# Mutations in a minibinder against hemagglutinin

The target was hemagglutinin from Gammaproteobacteria.

Target sequence: MWVHNADCCGNHISSIVKQDELLLREARKLSQQESQGINQMMEQIKKGNENPGIGTGVYHGITEFRHRNGGRIYARKTANGWEVLGYSGKGNQAKVWTRLKELYGR

Starting binder sequence: MEKEIIDNFEAPGIDITYATEPLKNGKLRLKIISAAVFLDENNIFSLANPEGEEKEVNSLEEAKEYLLEEAKRKYKKYLEKLKKQ

A model of the two together, with the target as the first chain:
């Protein structure tokens, strides 16, 4: 059994961002600063922290994790962790939310 | 314009995800999804309204005015609570 920083807490993180061309394109627009904040949040999410940034919102079955520097992770809860659906900053948040709601909204 | 929009409202020290939905009467239904008010690097006052509070507003401009005033109002109440300690 391998052990690294996240495995002891049991959260498995998968991603389907690449399955949608719009969501992938918008994720590629992240600044270096936004990406760093998202990475910090991801490490905390792997450890089981459900509020790794400045606030966590749930809307239409989609969870938004928000970093103070503008980075957002969009995910849905799974049996063993989270499935990432998309990423955004503040500037493209509306466009990404619109697509997420269309594809994955409940 | 005819569909729900979920977006960010930003002001100094304030970061809010909100939703607006057009209503048949020409107004907008406004919801706060998640909000933060930054006191400093290490102190954040969070506003959570996951299920209840809706506001009807006449325009997006009015929505943003409401978001700003609501954040300020709750922030002031929080500061007053700290002073009593």
């Amino acid at each position: 059994m391998w052990v690294h920083n996240a495995d002891c807490c049991g959260n498995h993180i998968s991603s389907i961002v690449k399955q949608d061309e719009l969501l992938l394109r918008e994720a590629r627009k992240l600044s270096q600063q936004e990406s760093q904040g998202i990475n910090q949040m991801m490490e905390q999410i792997k450890k089981g922290n459900e509020n790794p940034g400045i606030g966590t919102g749930v809307y239409h079955g989609i969870t938004e994790f928000r970093h103070r520097n503008g980075g957002r992770i969009y995910a849905r809860k799974t049996a063993n962790g989270w499935e990432v659906l998309g990423y955004s900053g503040k500037g493209n948040q509306a466009k990404v939310w619109t697509r997420l709601k269309e594809l994955y909204g409940r | 314009m005819e569909k729900e929009i979920i977006d960010n409202f930003e002001a100094p020290g304030i970061d809010i995800t909100y939703a607006t939905e057009p209503l048949k009467n020409g107004k907008l239904r406004l919801k706060i999804i998640s909000a933060a008010v930054f006191l400093d690097e290490n102190n954040i006052f969070s506003l959570a309204n996951p299920e209840g509070e809706e506001k009807e507003v006449n325009s997006l401009e009015e929505a943003k005015e409401y978001l700003l005033e609501e954040a300020k109002r709750k922030y002031k109440k929080y500061l007053e609570k700290l002073k009593k300690q």

All structures and outcomes described here were predicted by computer, and none was measured in an experiment.

## p.Lys31Arg

With p.Lys31Arg, in the binder's third strand, computed binding went down sharply. Lys31 had rested against target Tyr59, whereas the variant could not be placed reliably on the target. Since the positive charge was retained, the bulkier guanidinium group may have fitted poorly beside the ring.

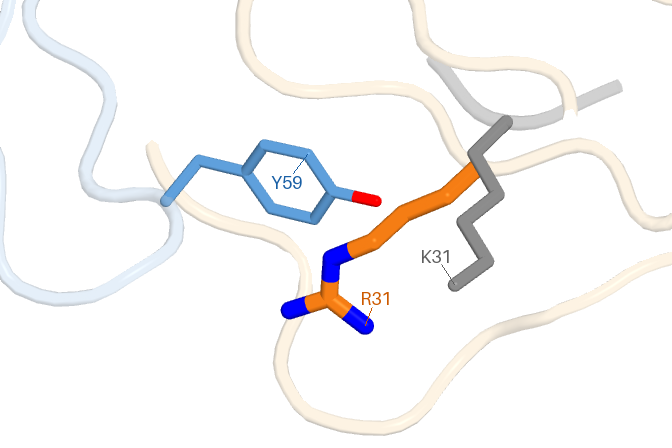
Close-up of p.Lys31Arg near target Tyr59, with the old side chain in gray, the new one in orange and the target in blue. Throughout, dashed lines are the polar contacts of just the one model drawn; only those that persist from model to model count as bonds in the text.

## p.Ile6Arg

The first-strand mutation p.Ile6Arg gave a much poorer predicted binder. Ile6 had lain against target Tyr59 and Trp97, and with arginine no dependable binding mode emerged. These aromatic residues probably suited a compact hydrophobic group better than a long, charged one.

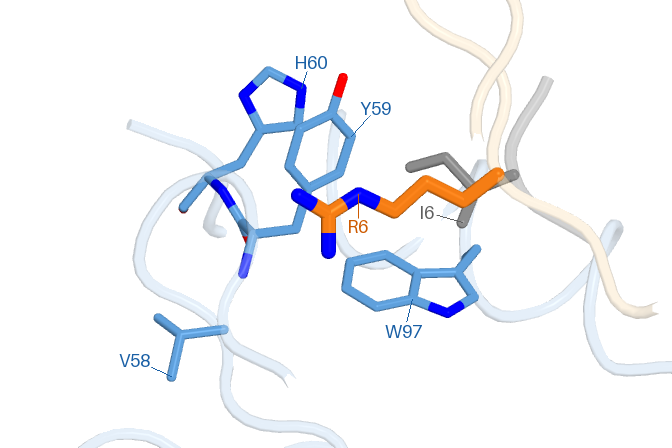
The p.Ile6Arg variant laid onto the parent's pose, with target Val58, Tyr59, His60 and Trp97.

## p.Thr17Asn, p.Ala19Phe, p.Ala35Glu and p.Ser46Asn

Predicted affinity fell steeply when p.Thr17Asn, p.Ala19Phe, p.Ala35Glu and p.Ser46Asn were combined. In the binder's second strand, Thr17 had hydrogen-bonded to target Glu64 and Gln93, and Ala19 had met target Tyr59. Binder Ala35 and Ser46 had only grazed the target. The variant's placement was uncertain. Crowding of Tyr59 by phenylalanine was one possible cause, but no mutation was isolated.

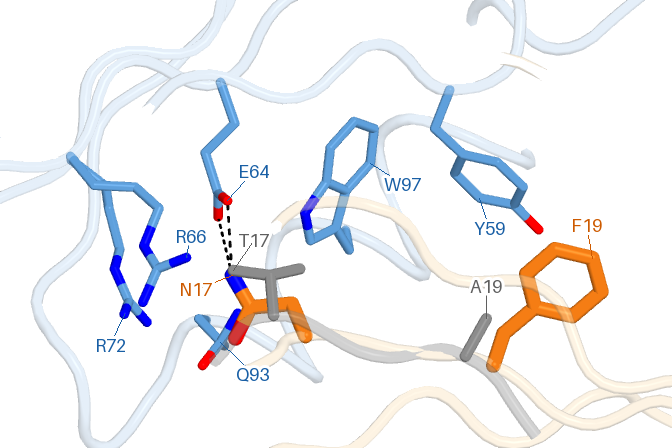
The p.Thr17Asn and p.Ala19Phe sites among target residues including Tyr59, Glu64 and Gln93.

## p.Lys3Glu and p.Glu41Tyr

The variant with the loop mutations p.Lys3Glu and p.Glu41Tyr came out ahead in the prediction and became the parent sequence. Binder position 3 had no persistent target contact with either residue. Binder Glu41 had formed a backbone hydrogen bond with target Arg68, which Tyr41 only brushed, so the contacts did not explain the gain.

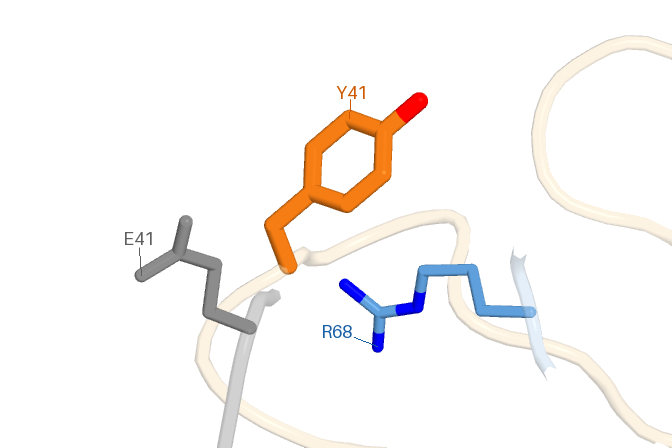
The p.Glu41Tyr site beside target Arg68, with the old binder laid onto the new pose.

## p.Glu3Asp, p.Ile6Arg, p.Asp7Asn and p.Ala48Gly

Together, p.Glu3Asp, p.Ile6Arg, p.Asp7Asn and p.Ala48Gly made a far poorer predicted binder, with no reliable position on the target. Binder Ile6 had contacted target Tyr59 and Trp97, and binder Asp7 had met target Ala94, while the other two sites had little or no contact. Because p.Ile6Arg had caused a large loss alone, it may have been sufficient here.

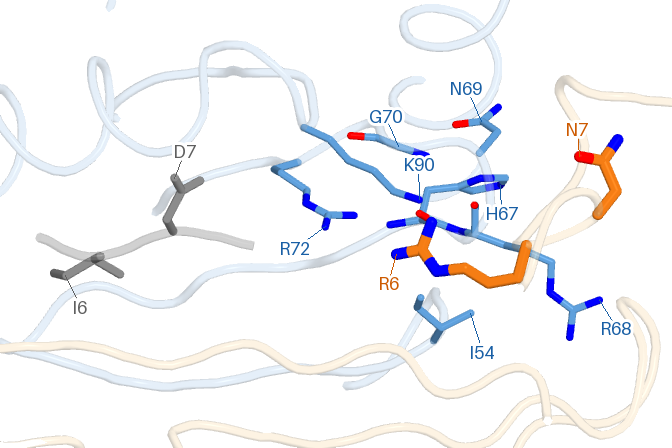
The p.Ile6Arg and p.Asp7Asn sites, with the variant laid onto the parent's pose and target residues including Ile54, Arg68, Arg72 and Lys90.

## p.Leu39Ile

Computed binding went up with p.Leu39Ile, which was carried into the parent sequence. Neither residue at this third-strand position kept contact with the target, leaving the gain unexplained by contacts. Beta-branched residues such as isoleucine generally favor strands, so an effect on the binder's own structure was possible.

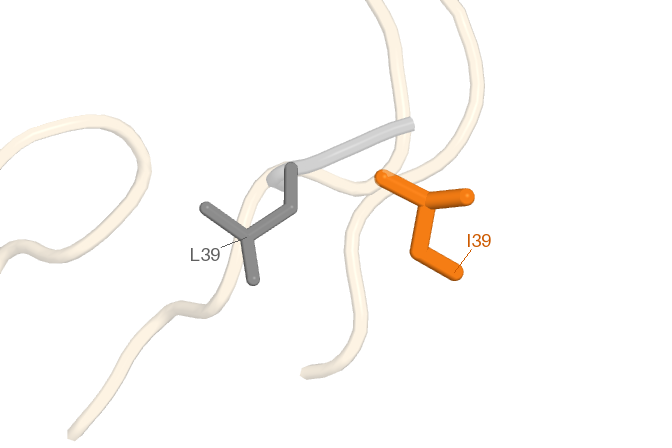
The p.Leu39Ile site, with no target residue close enough to be drawn.

## p.Ile5Val, p.Asp7Gln, p.Ile33Leu and p.Tyr41Gln

The variant carrying p.Ile5Val, p.Asp7Gln, p.Ile33Leu and p.Tyr41Gln came out far behind in the prediction. Binder Asp7 and, marginally, Ile5 had touched target Ala94, and binder Ile33 had lain against target Tyr59. In the model of the current parent, Tyr41 leaned on target Arg68 and made a backbone hydrogen bond to it. The variant yielded no trustworthy complex, and the loss could not be assigned to one site.

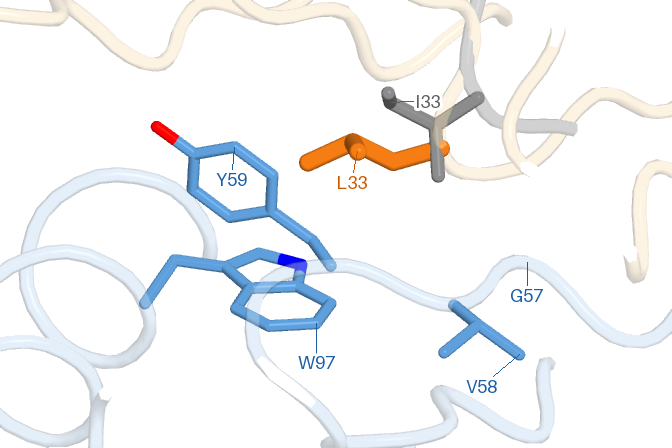
The p.Ile33Leu site with target Gly57, Val58, Tyr59 and Trp97.

## p.Lys31Glu and p.Ile33Leu

Pairing p.Lys31Glu with p.Ile33Leu made predicted affinity fall greatly. Both third-strand residues had pressed against target Tyr59, and in this parent Lys31 also hydrogen-bonded to it. The variant's binding mode was unresolved. Reversing one charge and moving a side-chain branch may have disturbed the fit around the tyrosine.

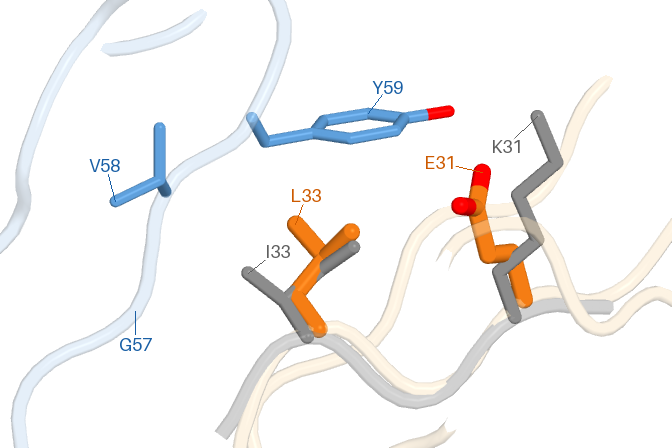
The p.Lys31Glu and p.Ile33Leu variant laid onto the parent's pose, with target Gly57, Val58 and Tyr59.

## p.Asn8Asp, p.Glu10Met, p.Phe38Tyr and p.Ser46Glu

Computed binding went far down with p.Asn8Asp, p.Glu10Met, p.Phe38Tyr and p.Ser46Glu. Uncharged Met10 still touched target Lys90 but could not keep the salt bridge. Binder position 8 lost its hydrogen bond to target Arg72, and position 46 lost one to the backbone of target Ile54.

The binder also shifted, taking its residue 38 from target Ile54 and Arg68 to Lys90. New contacts, including a hydrogen bond from binder Ser34 to target Glu64, apparently did not compensate.

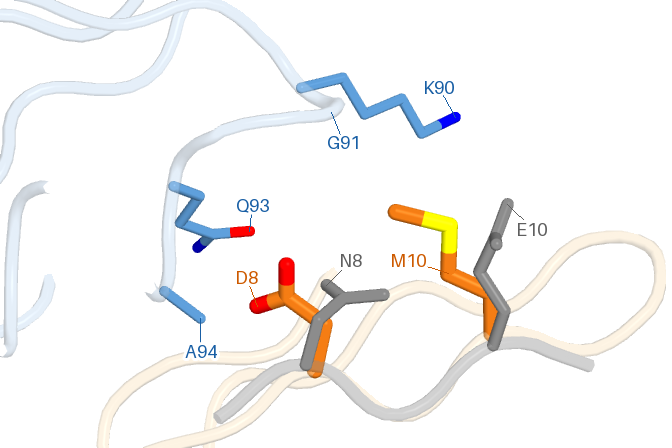
The p.Asn8Asp and p.Glu10Met sites near target Lys90, Gln93 and Ala94, with the old binder laid onto the new pose.

## p.Phe38Ser, p.Asp40Gly, p.Asn49Gly and p.Lys55Arg

The combination of p.Phe38Ser, p.Asp40Gly, p.Asn49Gly and p.Lys55Arg was a much poorer predicted binder. Phe38 had covered target Ile54 and Arg68, whereas the small serine scarcely reached Arg68. Gly49 lacked the hydrogen bond that asparagine had made to the backbone of target Val58, and binder positions 40 and 55 had little or no contact throughout. Hydrogen bonds from binder Tyr41 and Ser46 also disappeared, suggesting a general loosening around target Ile54 and Arg68.

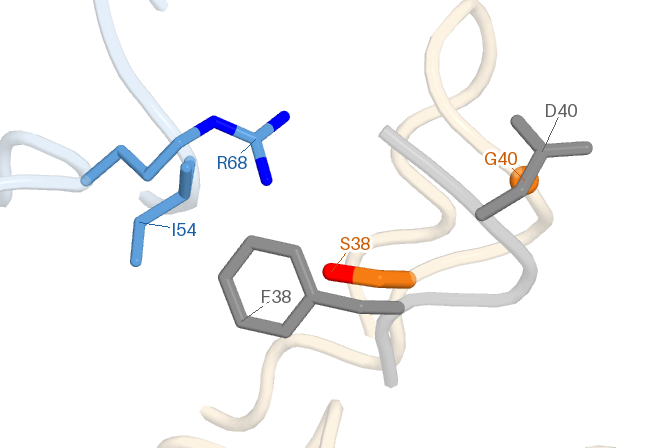
The p.Phe38Ser and p.Asp40Gly sites with target Ile54 and Arg68.

## p.Glu4Pro

Predicted affinity fell sharply with p.Glu4Pro, in the binder's N-terminal loop. Glu4 had hydrogen-bonded to target Tyr59 and His60 and formed a salt bridge with target Lys101. Proline has no carboxylate and restricts the backbone, either of which could explain why the variant found no well-defined placement.

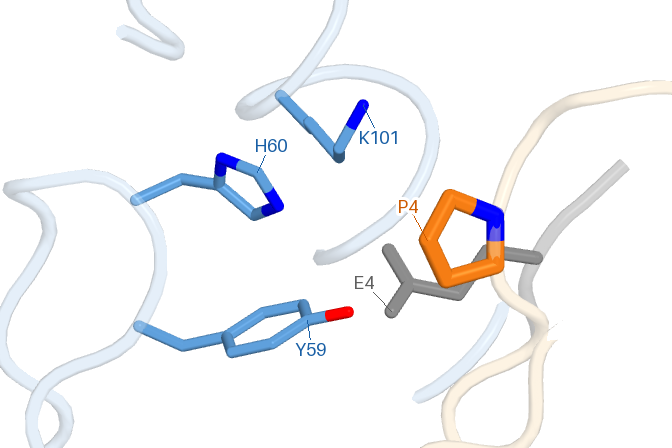
The p.Glu4Pro site with target Tyr59, His60 and Lys101.

## p.Glu4Asp and p.Ala19Ser

With p.Glu4Asp and p.Ala19Ser, the variant finished far behind in the prediction. The shorter Asp4 retained its links to target Tyr59, His60 and Lys101. Ser19 gained a hydrogen bond to Tyr59, while binder Lys31 lost its own. The arrangement around the tyrosine may have mattered, but the largely preserved contacts did not account for so large a loss.

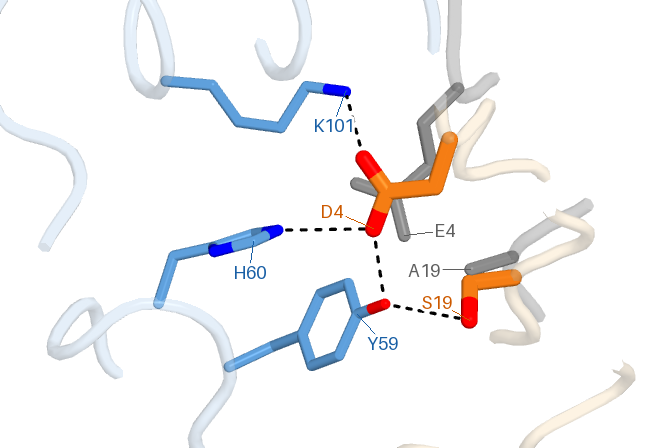
The p.Glu4Asp and p.Ala19Ser sites with target Tyr59, His60 and Lys101.

## p.Ile5Arg, p.Glu10Asp, p.Ile33Val and p.Phe38Asn

Introducing p.Ile5Arg, p.Glu10Asp, p.Ile33Val and p.Phe38Asn sent computed binding steeply down and left the complex uncertain. Binder Ile5 had been peripheral, but Glu10 had paired with target Lys90, Ile33 had met target Tyr59, and Phe38 had met target Ile54 and Arg68. All three were replaced by smaller residues that may have fallen short of their partners.

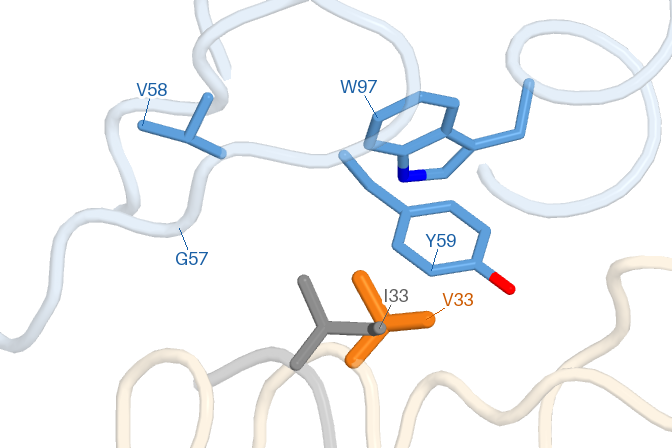
The p.Ile33Val site with target Gly57, Val58, Tyr59 and Trp97.

## p.Ser46Ala

The fourth-strand mutation p.Ser46Ala produced a far poorer predicted binder. Ser46 had hydrogen-bonded to the backbone of target Ile54, which alanine only skimmed. As the mutation removed just the hydroxyl group, that bond was probably important.

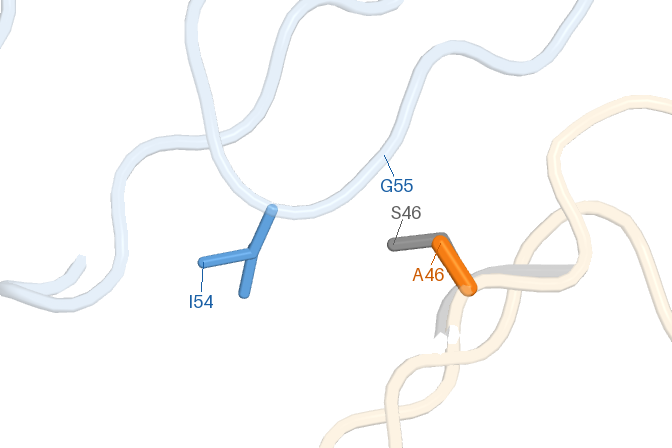
The p.Ser46Ala site with target Ile54 and Gly55.

## p.Asp15Ser

After p.Asp15Ser, in the second strand, predicted affinity fell by a wide margin. Asp15 had formed salt bridges with target Arg66, Arg72 and Lys90 and touched target Ile54. Serine kept only hydrogen bonding to Arg66, and binder Glu4, Asp7 and Glu10 also lost contacts. Although other contacts formed, this basic cluster appeared to need a negatively charged partner.

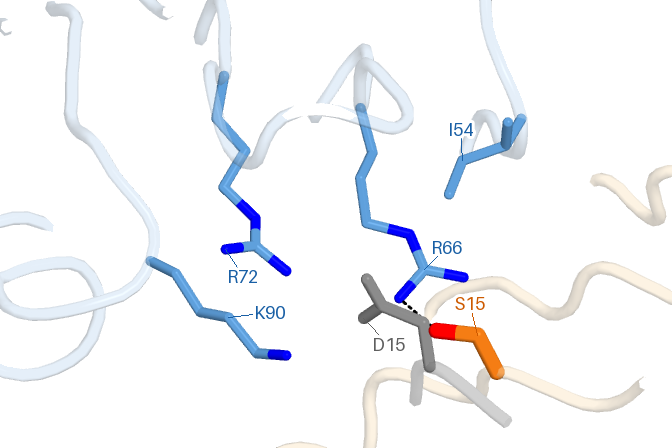
The p.Asp15Ser site with target Ile54, Arg66, Arg72 and Lys90.

## p.Phe38Leu, p.Tyr41Glu, p.Asn42Lys and p.Ile44Phe

Predicted affinity rose with p.Phe38Leu, p.Tyr41Glu, p.Asn42Lys and p.Ile44Phe, and all four entered the parent sequence. Leu38 and Phe44 both kept hydrophobic contact with target Ile54, with the aromatic ring now on the fourth strand instead of the third. The restored Glu41 retained the backbone hydrogen bond to target Arg68, which Lys42 only grazed.

Binder Asp40 and Asn43 gained backbone hydrogen bonds to the same arginine. The loop may therefore have fitted around it more closely, though no single mutation could be credited.

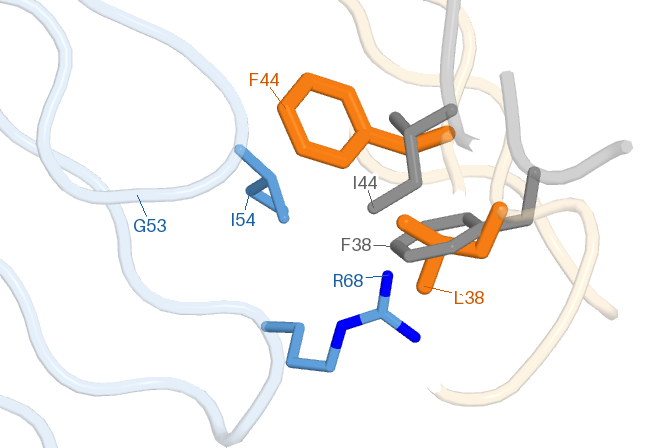
The p.Phe38Leu and p.Ile44Phe sites with target Gly53, Ile54 and Arg68.

## p.Lys42Glu and p.Phe44Pro

The variant with p.Lys42Glu and p.Phe44Pro came out far behind in the prediction. Pro44 touched target Arg68 instead of Ile54, and Glu42 made no lasting contact. Binder Asp40 and Asn43 lost their backbone hydrogen bonds to Arg68. Proline may have distorted the strand and adjoining loop, but its effect was not separated from the charge reversal.

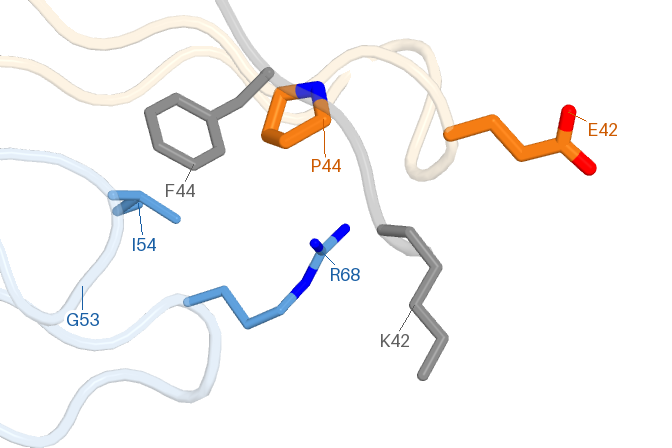
The p.Phe44Pro and p.Lys42Glu sites with target Gly53, Ile54 and Arg68.

## Final design: p.Lys3Glu, p.Phe38Leu, p.Leu39Ile, p.Asn42Lys and p.Ile44Phe

The best design carried these five mutations, with position 41 back at its original glutamate. It was a far better predicted binder than the starting design, and its interface was modelled with confidence.

Final binder sequence: MEEEIIDNFEAPGIDITYATEPLKNGKLRLKIISAAVLIDEKNFFSLANPEGEEKEVNSLEEAKEYLLEEAKRKYKKYLEKLKKQ

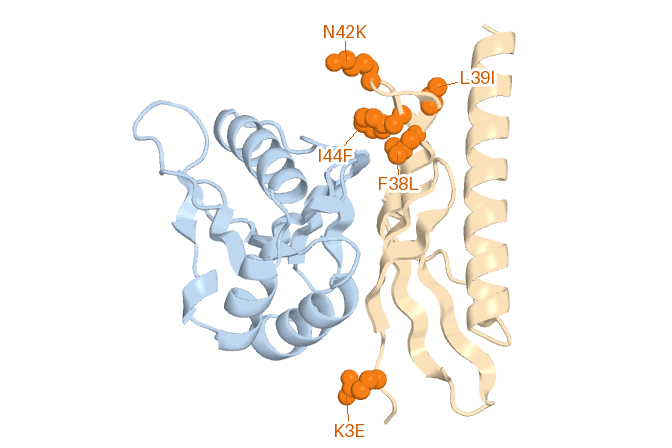
The whole final complex, with the target in pale blue, the binder in pale orange and side chains that differ from the start as orange spheres.

## What the predictions favored

Around target Tyr59 and Trp97, the predictions favored hydrophobic Ile6 and Ile33, a small Ala19 and lysine at binder position 31, with Glu4 reaching target Tyr59, His60 and Lys101. The evidence for positions 19 and 33 came only from combined mutations.

Opposite target Arg66, Arg72 and Lys90, they favored acidic side chains, most clearly binder Asp15 and probably Glu10. Small hydroxyl-bearing binder residues supplied hydrogen bonds: Thr17 to target Glu64 and Gln93, Ser34 to target Arg66, and Ser46 to the backbone of target Ile54. The side chain of Ile54 was best accommodated by hydrophobic residues at binder positions 36, 38 and 44, while the backbone of the intervening turn engaged target Arg68.

The predictions argued against arginine at binder position 6 or 31, proline at 4 and possibly 44, and removal of the charge at 15 or the hydroxyl at 46. Small polar residues at 38 appeared only in much poorer predicted binders, always alongside other mutations. Near target Tyr59, even variants with conservative replacements lost much of their predicted affinity.